# Minibinder design against Embryo-specific 3

The target was Embryo-specific 3 from Pentapetalae, possibly a single domain of it.

Target sequence: MRNDANRFRRKMMKAVGFILLFALISISSQARSIIQNPQPNPIFKPKTNSTNHQNARTCSFTVEITTSCSSVRYTRDQISISFGDAYGNQVYAPRIDDPSIGTFERCSGDTFEIYGPCTYQICYLYLYRSGYDGWKPERVDVYGYNTRAVSFYYNVWIPADIWYGFDYCSSYAMR

Starting binder: MLTEQEENNKIGYVIRALALASGGIAKAPKSLDEMEKQVEAALKKGPEKPETREMLKKSREYVKELKQ

This is the structural model for those sequences.
């Protein structure tokens, strides 16, 4: 009788854990992941230790990435992002994935705060993926100082080991 | 920063230049030496848009600075 209760409780705990995981996925569509200092990319190892972004013109960008419901269930691939304006101001984050919080799960949204130089209107964005799991983003939304919210629609599998994205800057009359 | 923020800005610039030269897809270099080779190869290929050609020339300078 007690063994049956423990087995039943273990099954209930698995079901509760699934519900909590689903609730965390729902919360993460509105929640934030904070990236204060981008970690070095293996191919771009800085000579100095990582420091805070304390130059005179550091800005914060909110980036929301929606993963398609047709993506893999989860990915442990390295995900990097680069975006910017038409005037030579760009933000680069060499690793935004975090397996410990389950970033980029199927049907999920992830919110990141990424720091970089202040920009004018964001008009290009690239994603990078390295690994074997695969990943299919649906959309990336970027919000920031001095830029209207802008969306980049993917709905494609990101090929491994390339920067894949959109550059609309030539379509803007920027001065 | 100083140094990290400026390095990341230059890396992002080069990434964009290579992507524009390749029609919106750029092979990610594994090192600064490979990045330099990709920039030189793209310049030798001769992108049609003058803006892309100028960005690649600037990228060559940035890669030199990043390697120091």
């Amino acid at each position: 009788m007690r063994n049956d209760a423990n087995r039943f409780r273990r099954k209930m705990m698995k079901a509760v854990g699934f519900i909590l995981l689903f609730a965390l996925i729902s919360i993460s569509s509105q929640a934030r992941s904070i990236i204060q200092n981008p970690q070095p990319n293996p191919i771009f190892k800085p000579k100095t230790n990582s420091t805070n972004h304390q130059n005179a013109r550091t800005c914060s960008f909110t980036v929301e990435i929606t993963t398609s419901c047709s993506s893999v269930r989860y990915t442990r691939d390295q995900i990097s992002i680069s975006f910017g304006d038409a005037y030579g101001n760009q933000v680069y984050a060499p690793r935004i994935d975090d397996p410990s919080i389950g970033t980029f799960e199927r049907c999920s949204g992830d919110t990141f705060e990424i720091y970089g130089p202040c920009t004018y209107q964001i008009c290009y964005l690239y994603l990078y993926r390295s690994g074997y799991d695969g990943w299919k983003p649906e959309r990336v939304d970027v919000y920031g100082y001095n830029t209207r919210a802008v969306s980049f629609y993917y709905n494609v599998w990101i090929p491994a080991d390339i920067w894949y994205g959109f550059d609309y800057c030539s379509s803007y009359a920027m001065r | 920063m100083l140094t990290e923020q400026e390095e990341n800005n230059k890396i992002g610039y080069v990434i964009r230049a290579l992507a524009l030269a390749s029609g919106g897809i750029a092979k990610a270099p594994k090192s600064l030496d490979e990045m330099e080779k990709q920039v030189e190869a793209a310049l030798k290929k001769g992108p049609e848009k003058p803006e892309t050609r100028e960005m690649l020339k600037k990228s060559r300078e940035y890669v030199k600075e990043l390697k120091q």

All structures and effects on binding described here were computed rather than measured.

## The target-facing side of helix 1

N8L was predicted to make the binder bind worse. Binder N8, in helix 1, had rested against target Y92. Leucine is similar in size but lacks the polar amide, and the variant could not be placed reliably on the target. The starting design remained the incumbent.

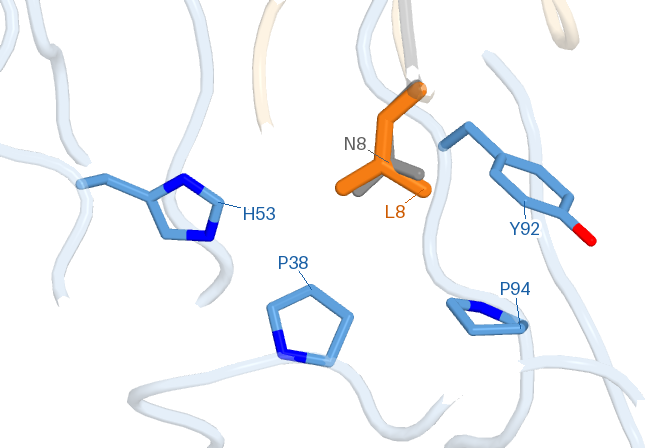
N8L overlaid on the earlier pose near target Y92 and P94, with the old side chain gray, the new one orange and target residues blue. Throughout, dashed lines are the polar contacts of just the one model drawn; a bond that most other predictions lack is treated as absent in the text.

The G12S variant looked like a weaker binder than the incumbent in the prediction. Binder G12 had only grazed target S82, Q90, Y92 and Y124. The serine variant had no dependable pose, perhaps because the helix lay too close to these strands to admit a side chain.

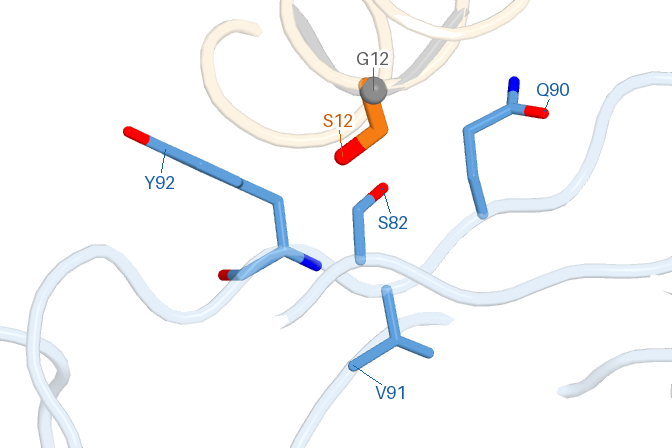
G12S overlaid on the earlier pose, with target S82, Q90, V91 and Y92.

Predicted affinity following Y13I turned out lower. The binder's tyrosine had lain against target Q90, and with isoleucine the pose was uncertain. A short, branched side chain may be a poor substitute for a flat ring against a glutamine.

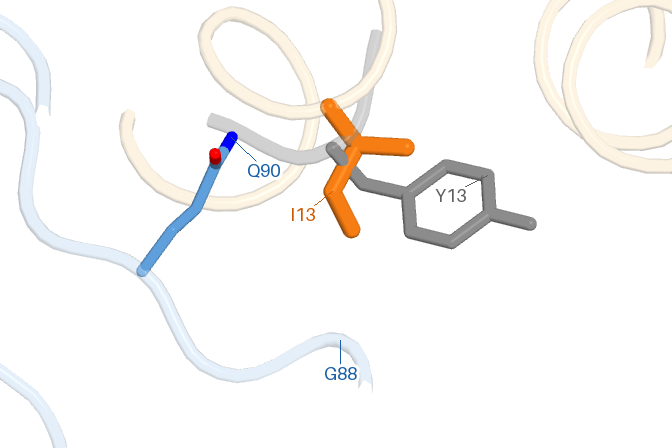
Y13I beside target G88 and Q90.

Modelled affinity after R16L was reduced. Binder R16 had packed against target Y124 and C169 while forming a salt bridge with D167. Leucine has neither the reach nor the charge to do both, which may explain why no convincing pose emerged.

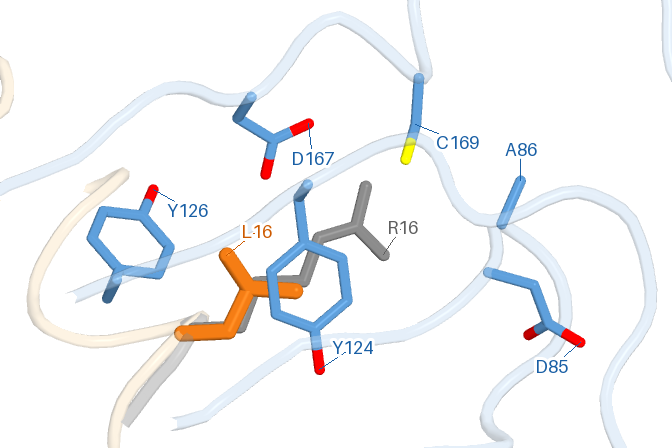
R16L overlaid on the earlier pose, with target Y124, Y126, D167 and C169.

For this binder, N9S, A19V and K67L together were predicted to help binding greatly, and the variant became the incumbent. In a shifted pose, binder S9 still hydrogen-bonded to target Q90, though it lacked the asparagine's packing there. Binder V19 met target Y126 as alanine had, with more hydrophobic surface to offer the ring. Position 67, in helix 3, had no lasting contact before or after. A snugger fit of helix 1 is plausible, but no single mutation could be credited.

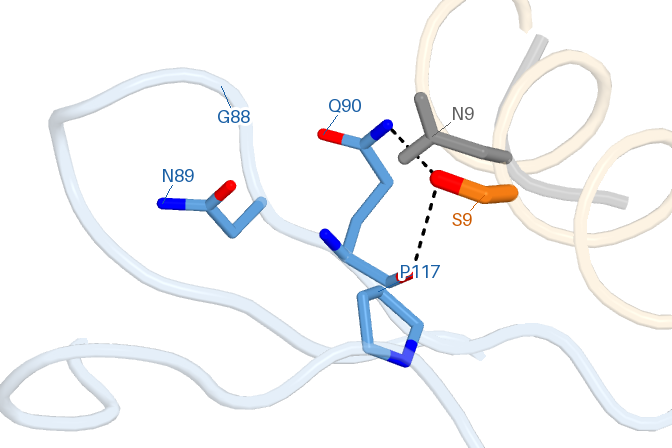
N9S with target G88, N89, Q90 and P117.

## The start of helix 1 and its neighbours

Q5E, S9Q and L20R together were predicted to make the binder bind far worse. Binder Q5 had hydrogen-bonded to target T58 and packed against T58 and G116, S9 had bonded to target Q90, and L20 had just brushed target Y126 and D167. The variant had no reliable pose. Glutamine may have been too long for position 9, although any of the mutations could have been responsible.

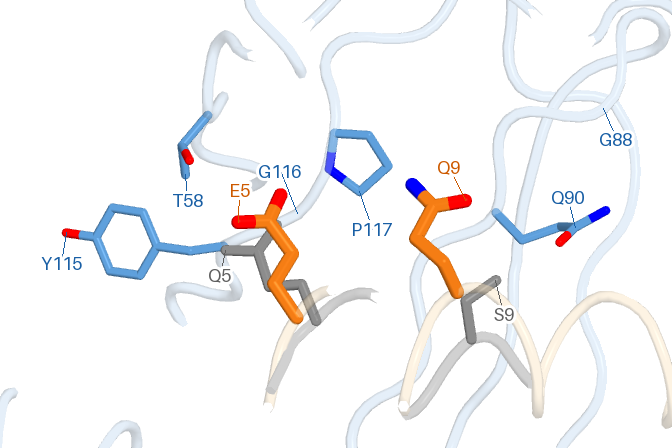
S9Q and Q5E with target T58, Q90, G116 and P117.

The N8L variant, now made on the new incumbent, looked like a far weaker binder in the model. Binder N8 had again been lying against target Y92, and again leucine left the pose unresolved. The result on both backgrounds suggested that this aromatic neighbour did not simply call for a more hydrophobic partner.

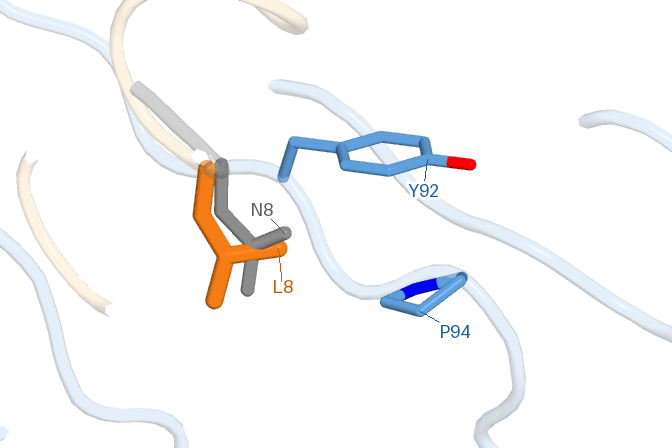
N8L overlaid on the earlier pose, with target Y92 and P94.

Predicted affinity following Q5E alone turned out much lower. The binder adopted a different pose, in which E5 made no steady contact, losing the glutamine's hold on target T58 and G116. Glutamate keeps the shape of glutamine but adds a charge and cannot donate a side-chain hydrogen bond, which may have mattered on this background.

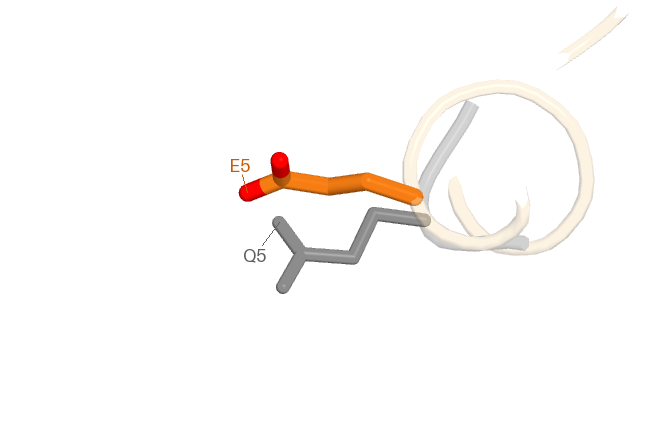
Q5E with the old binder overlaid on the new pose and no target residue near enough to draw.

Modelled affinity after Q5E, E7R and V63L together was improved, and all three were carried forward. The pose shifted, and this time binder E5 hydrogen-bonded to target T58 and packed against G116 and P117. Neither position 7 in helix 1 nor position 63 in helix 3 engaged the target steadily, before or after. The effect of glutamate at position 5 thus depended on its context. R7 might have offset the added charge, or L63 altered the binder's own packing, but the contacts did not explain the reversal.

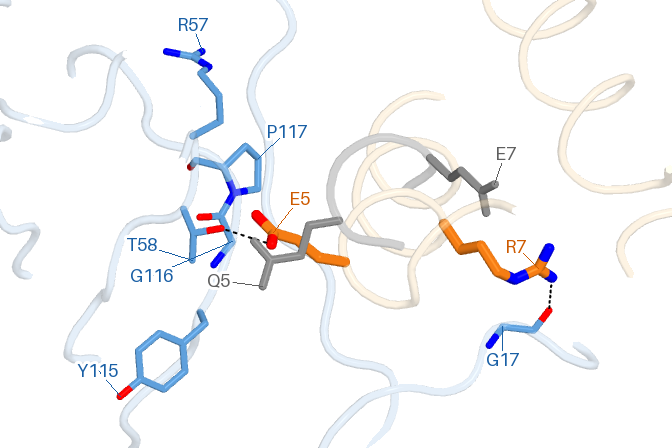
Q5E and E7R with target R57, T58, G116 and P117.

## Helix 1 and the adjoining loop

For this binder, E5D, G24E and P29K together were predicted to hinder binding severely. Binder E5 had reached target T58, G116 and P117, while loop residues G24 and P29 had no lasting contacts. No trustworthy pose was found. Aspartate may have been too short to reach T58, or replacing glycine and proline may have changed the loop's shape.

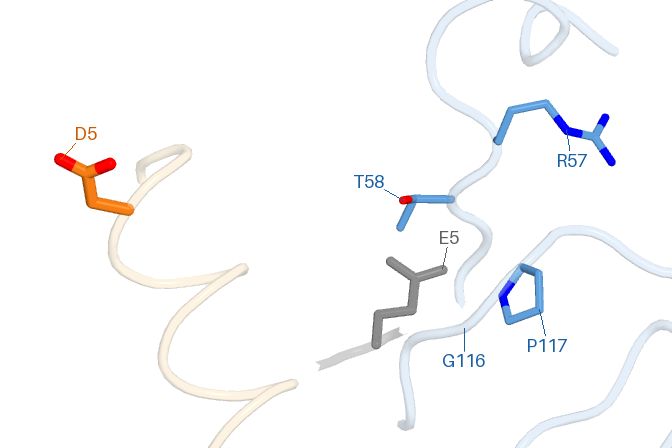
E5D overlaid on the earlier pose, with target R57, T58, G116 and P117.

Y13L, L20D and K30R together were predicted to make the binder bind much worse, and the variant could not be placed with confidence. Binder Y13 had covered target G88 and Q90, L20 had skimmed target Y126 and D167, and K30 had no steady partner. Losing the ring may have hurt, as with Y13I. An aspartate at position 20 could also have repelled target D167.

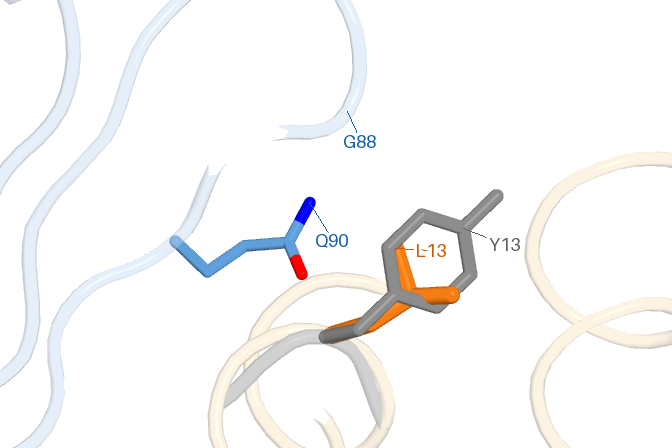
Y13L beside target G88 and Q90.

The S9D, R16M and A28V variant looked like a far poorer binder than the incumbent in the prediction. Binder S9 had hydrogen-bonded to both the backbone and side chain of target Q90 and packed against P117. Binder R16 had spanned target Y124, Y126 and C169 and paired with D167, while A28 had lightly touched target Y128, D161 and W163. The new pose was uncertain. Methionine, like leucine earlier, could not supply the salt bridge, but a charge at position 9 or bulk at 28 may also have contributed.

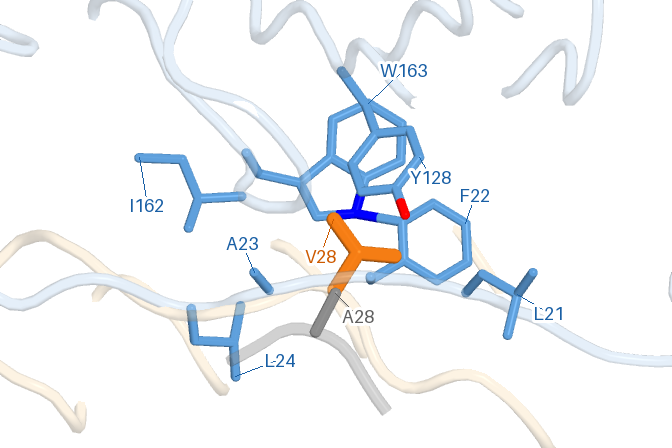
A28V overlaid on the earlier pose, with target Y128, I162 and W163.

Predicted affinity following A26S turned out higher, and this variant became the incumbent. In the binder's loop, A26 had no steady contact, and serine made only a glancing one with target I162. The pose shifted, however, and neighbouring binder K27 came to rest against target D161. The benefit was probably indirect, with the small polar residue favoring a loop position that brought lysine to the acid.

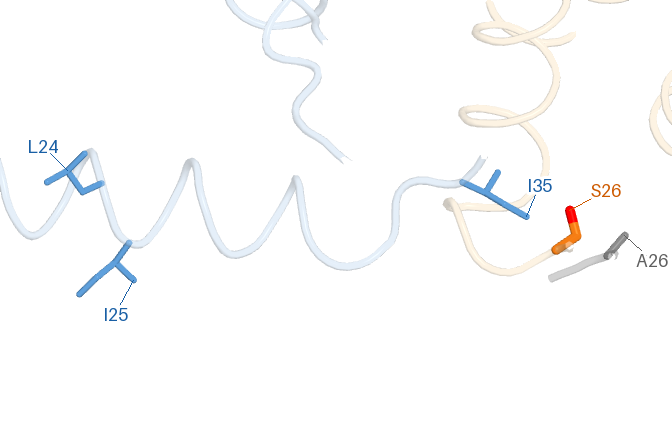
A26S with target L24, I25 and I35.

Modelled affinity after N8Y, I11M and S26L was sharply reduced, even though contacts were added as the pose shifted. Binder Y8 kept target Y92 and reached P94, and M11 packed on Y92 as isoleucine had. Binder L26 gave up the serine's light touch on target I162 to pack against W163 and form a backbone hydrogen bond with it, while binder I25 met target Y164. Binder K27, however, lost its packing against target D161. That loss or the replacement of N8 may have outweighed the additions.

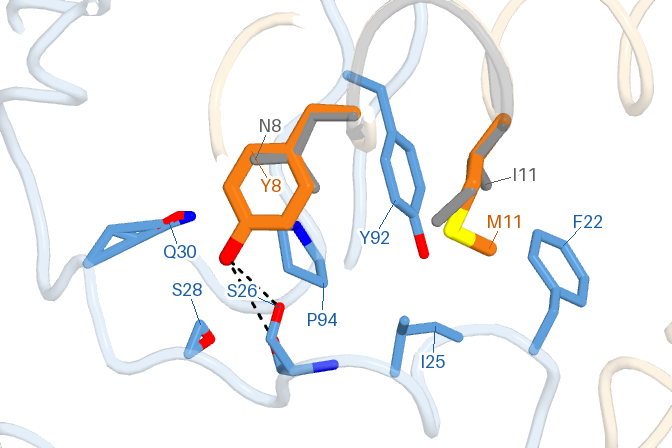
N8Y and I11M with the old binder overlaid on the new pose, near target Y92 and P94.

For this binder, E5Q, S22A and I25F together were predicted to hinder binding. Binder Q5 made the same contacts as glutamate, with target T58, G116 and P117. Position 22 stayed clear of the target, and F25 packed against target I162, where isoleucine had had no steady partner. The pose shifted, but these contacts offered no clear reason for the decline.

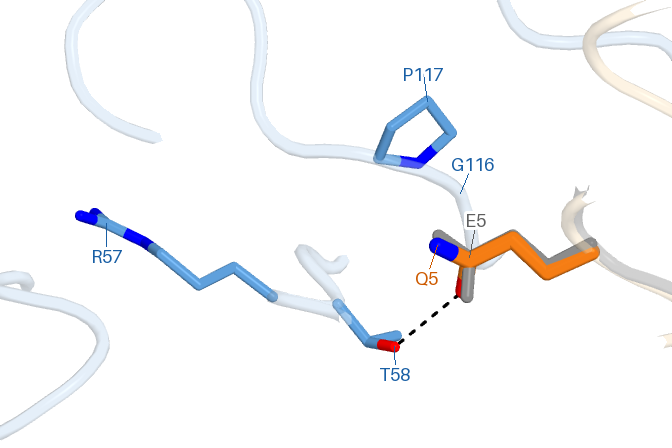
E5Q with target R57, T58, G116 and P117.

S31D was predicted to make the binder bind about the same, and it was not kept. The pose shifted, but neither serine nor aspartate at this loop position held a contact with the target, so the added charge presumably had little to act on.

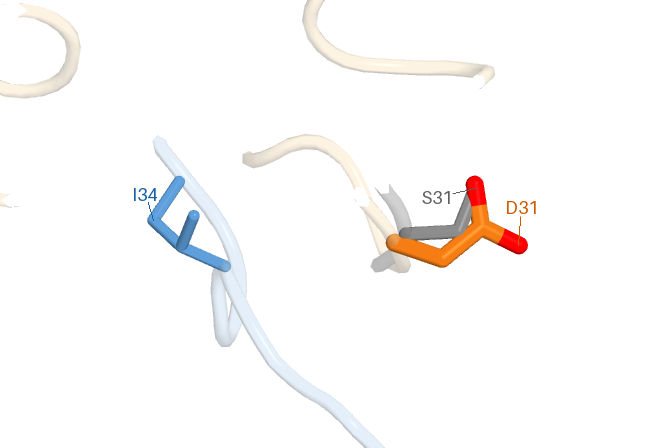
S31D with the old binder overlaid on the new pose, near target I34.

## The interface as a whole

The best design was the incumbent established by A26S, carrying Q5E, E7R, N9S, A19V, A26S, V63L and K67L. It was predicted to bind far better than the starting design, with a confidently modelled interface.

Final binder: MLTEEERNSKIGYVIRALVLASGGISKAPKSLDEMEKQVEAALKKGPEKPETREMLKKSREYLKELLQ

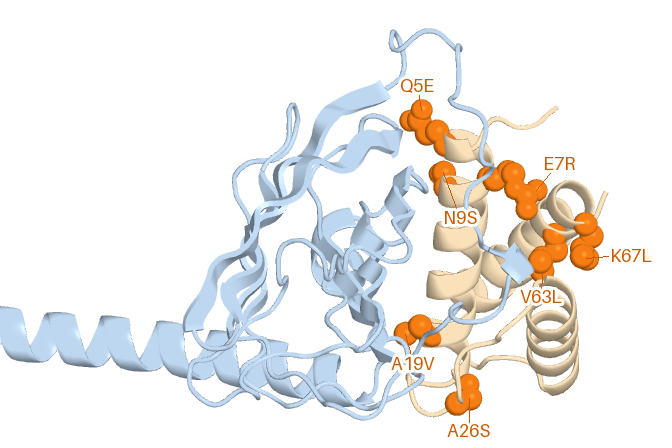
The final complex, with the target pale blue, the binder pale orange and side chains that differ from the start as orange spheres.

The predictions favored a binder whose first helix carried most of the interface. At one end, binder E5 hydrogen-bonded to target T58 and packed against G116 and P117, although glutamate was favored only alongside E7R and V63L. The middle of the helix suited asparagine at 8 against target Y92, glycine at 12, a small hydrogen-bonding residue at 9 for target Q90, and an aromatic ring at 13 over target G88 and Q90. Hydrophobic binder residues I11, I15 and V19 covered the target's aromatic Y92, W163 and Y126. Position 16 called for a long, positive side chain that could lie across target Y124, Y126 and C169 and pair with D167.

In the loop, the predictions favored serine at 26, with binder K27 forming a salt bridge to target D161 and binder A28 making a backbone hydrogen bond to the same residue. They disfavored leucine at 8, serine at 12, and aliphatic or neutral replacements for Y13 and R16, respectively. Variants with bulkier residues in the loop were also predicted to bind less well, even when they added contacts, though those mutations were never tested alone.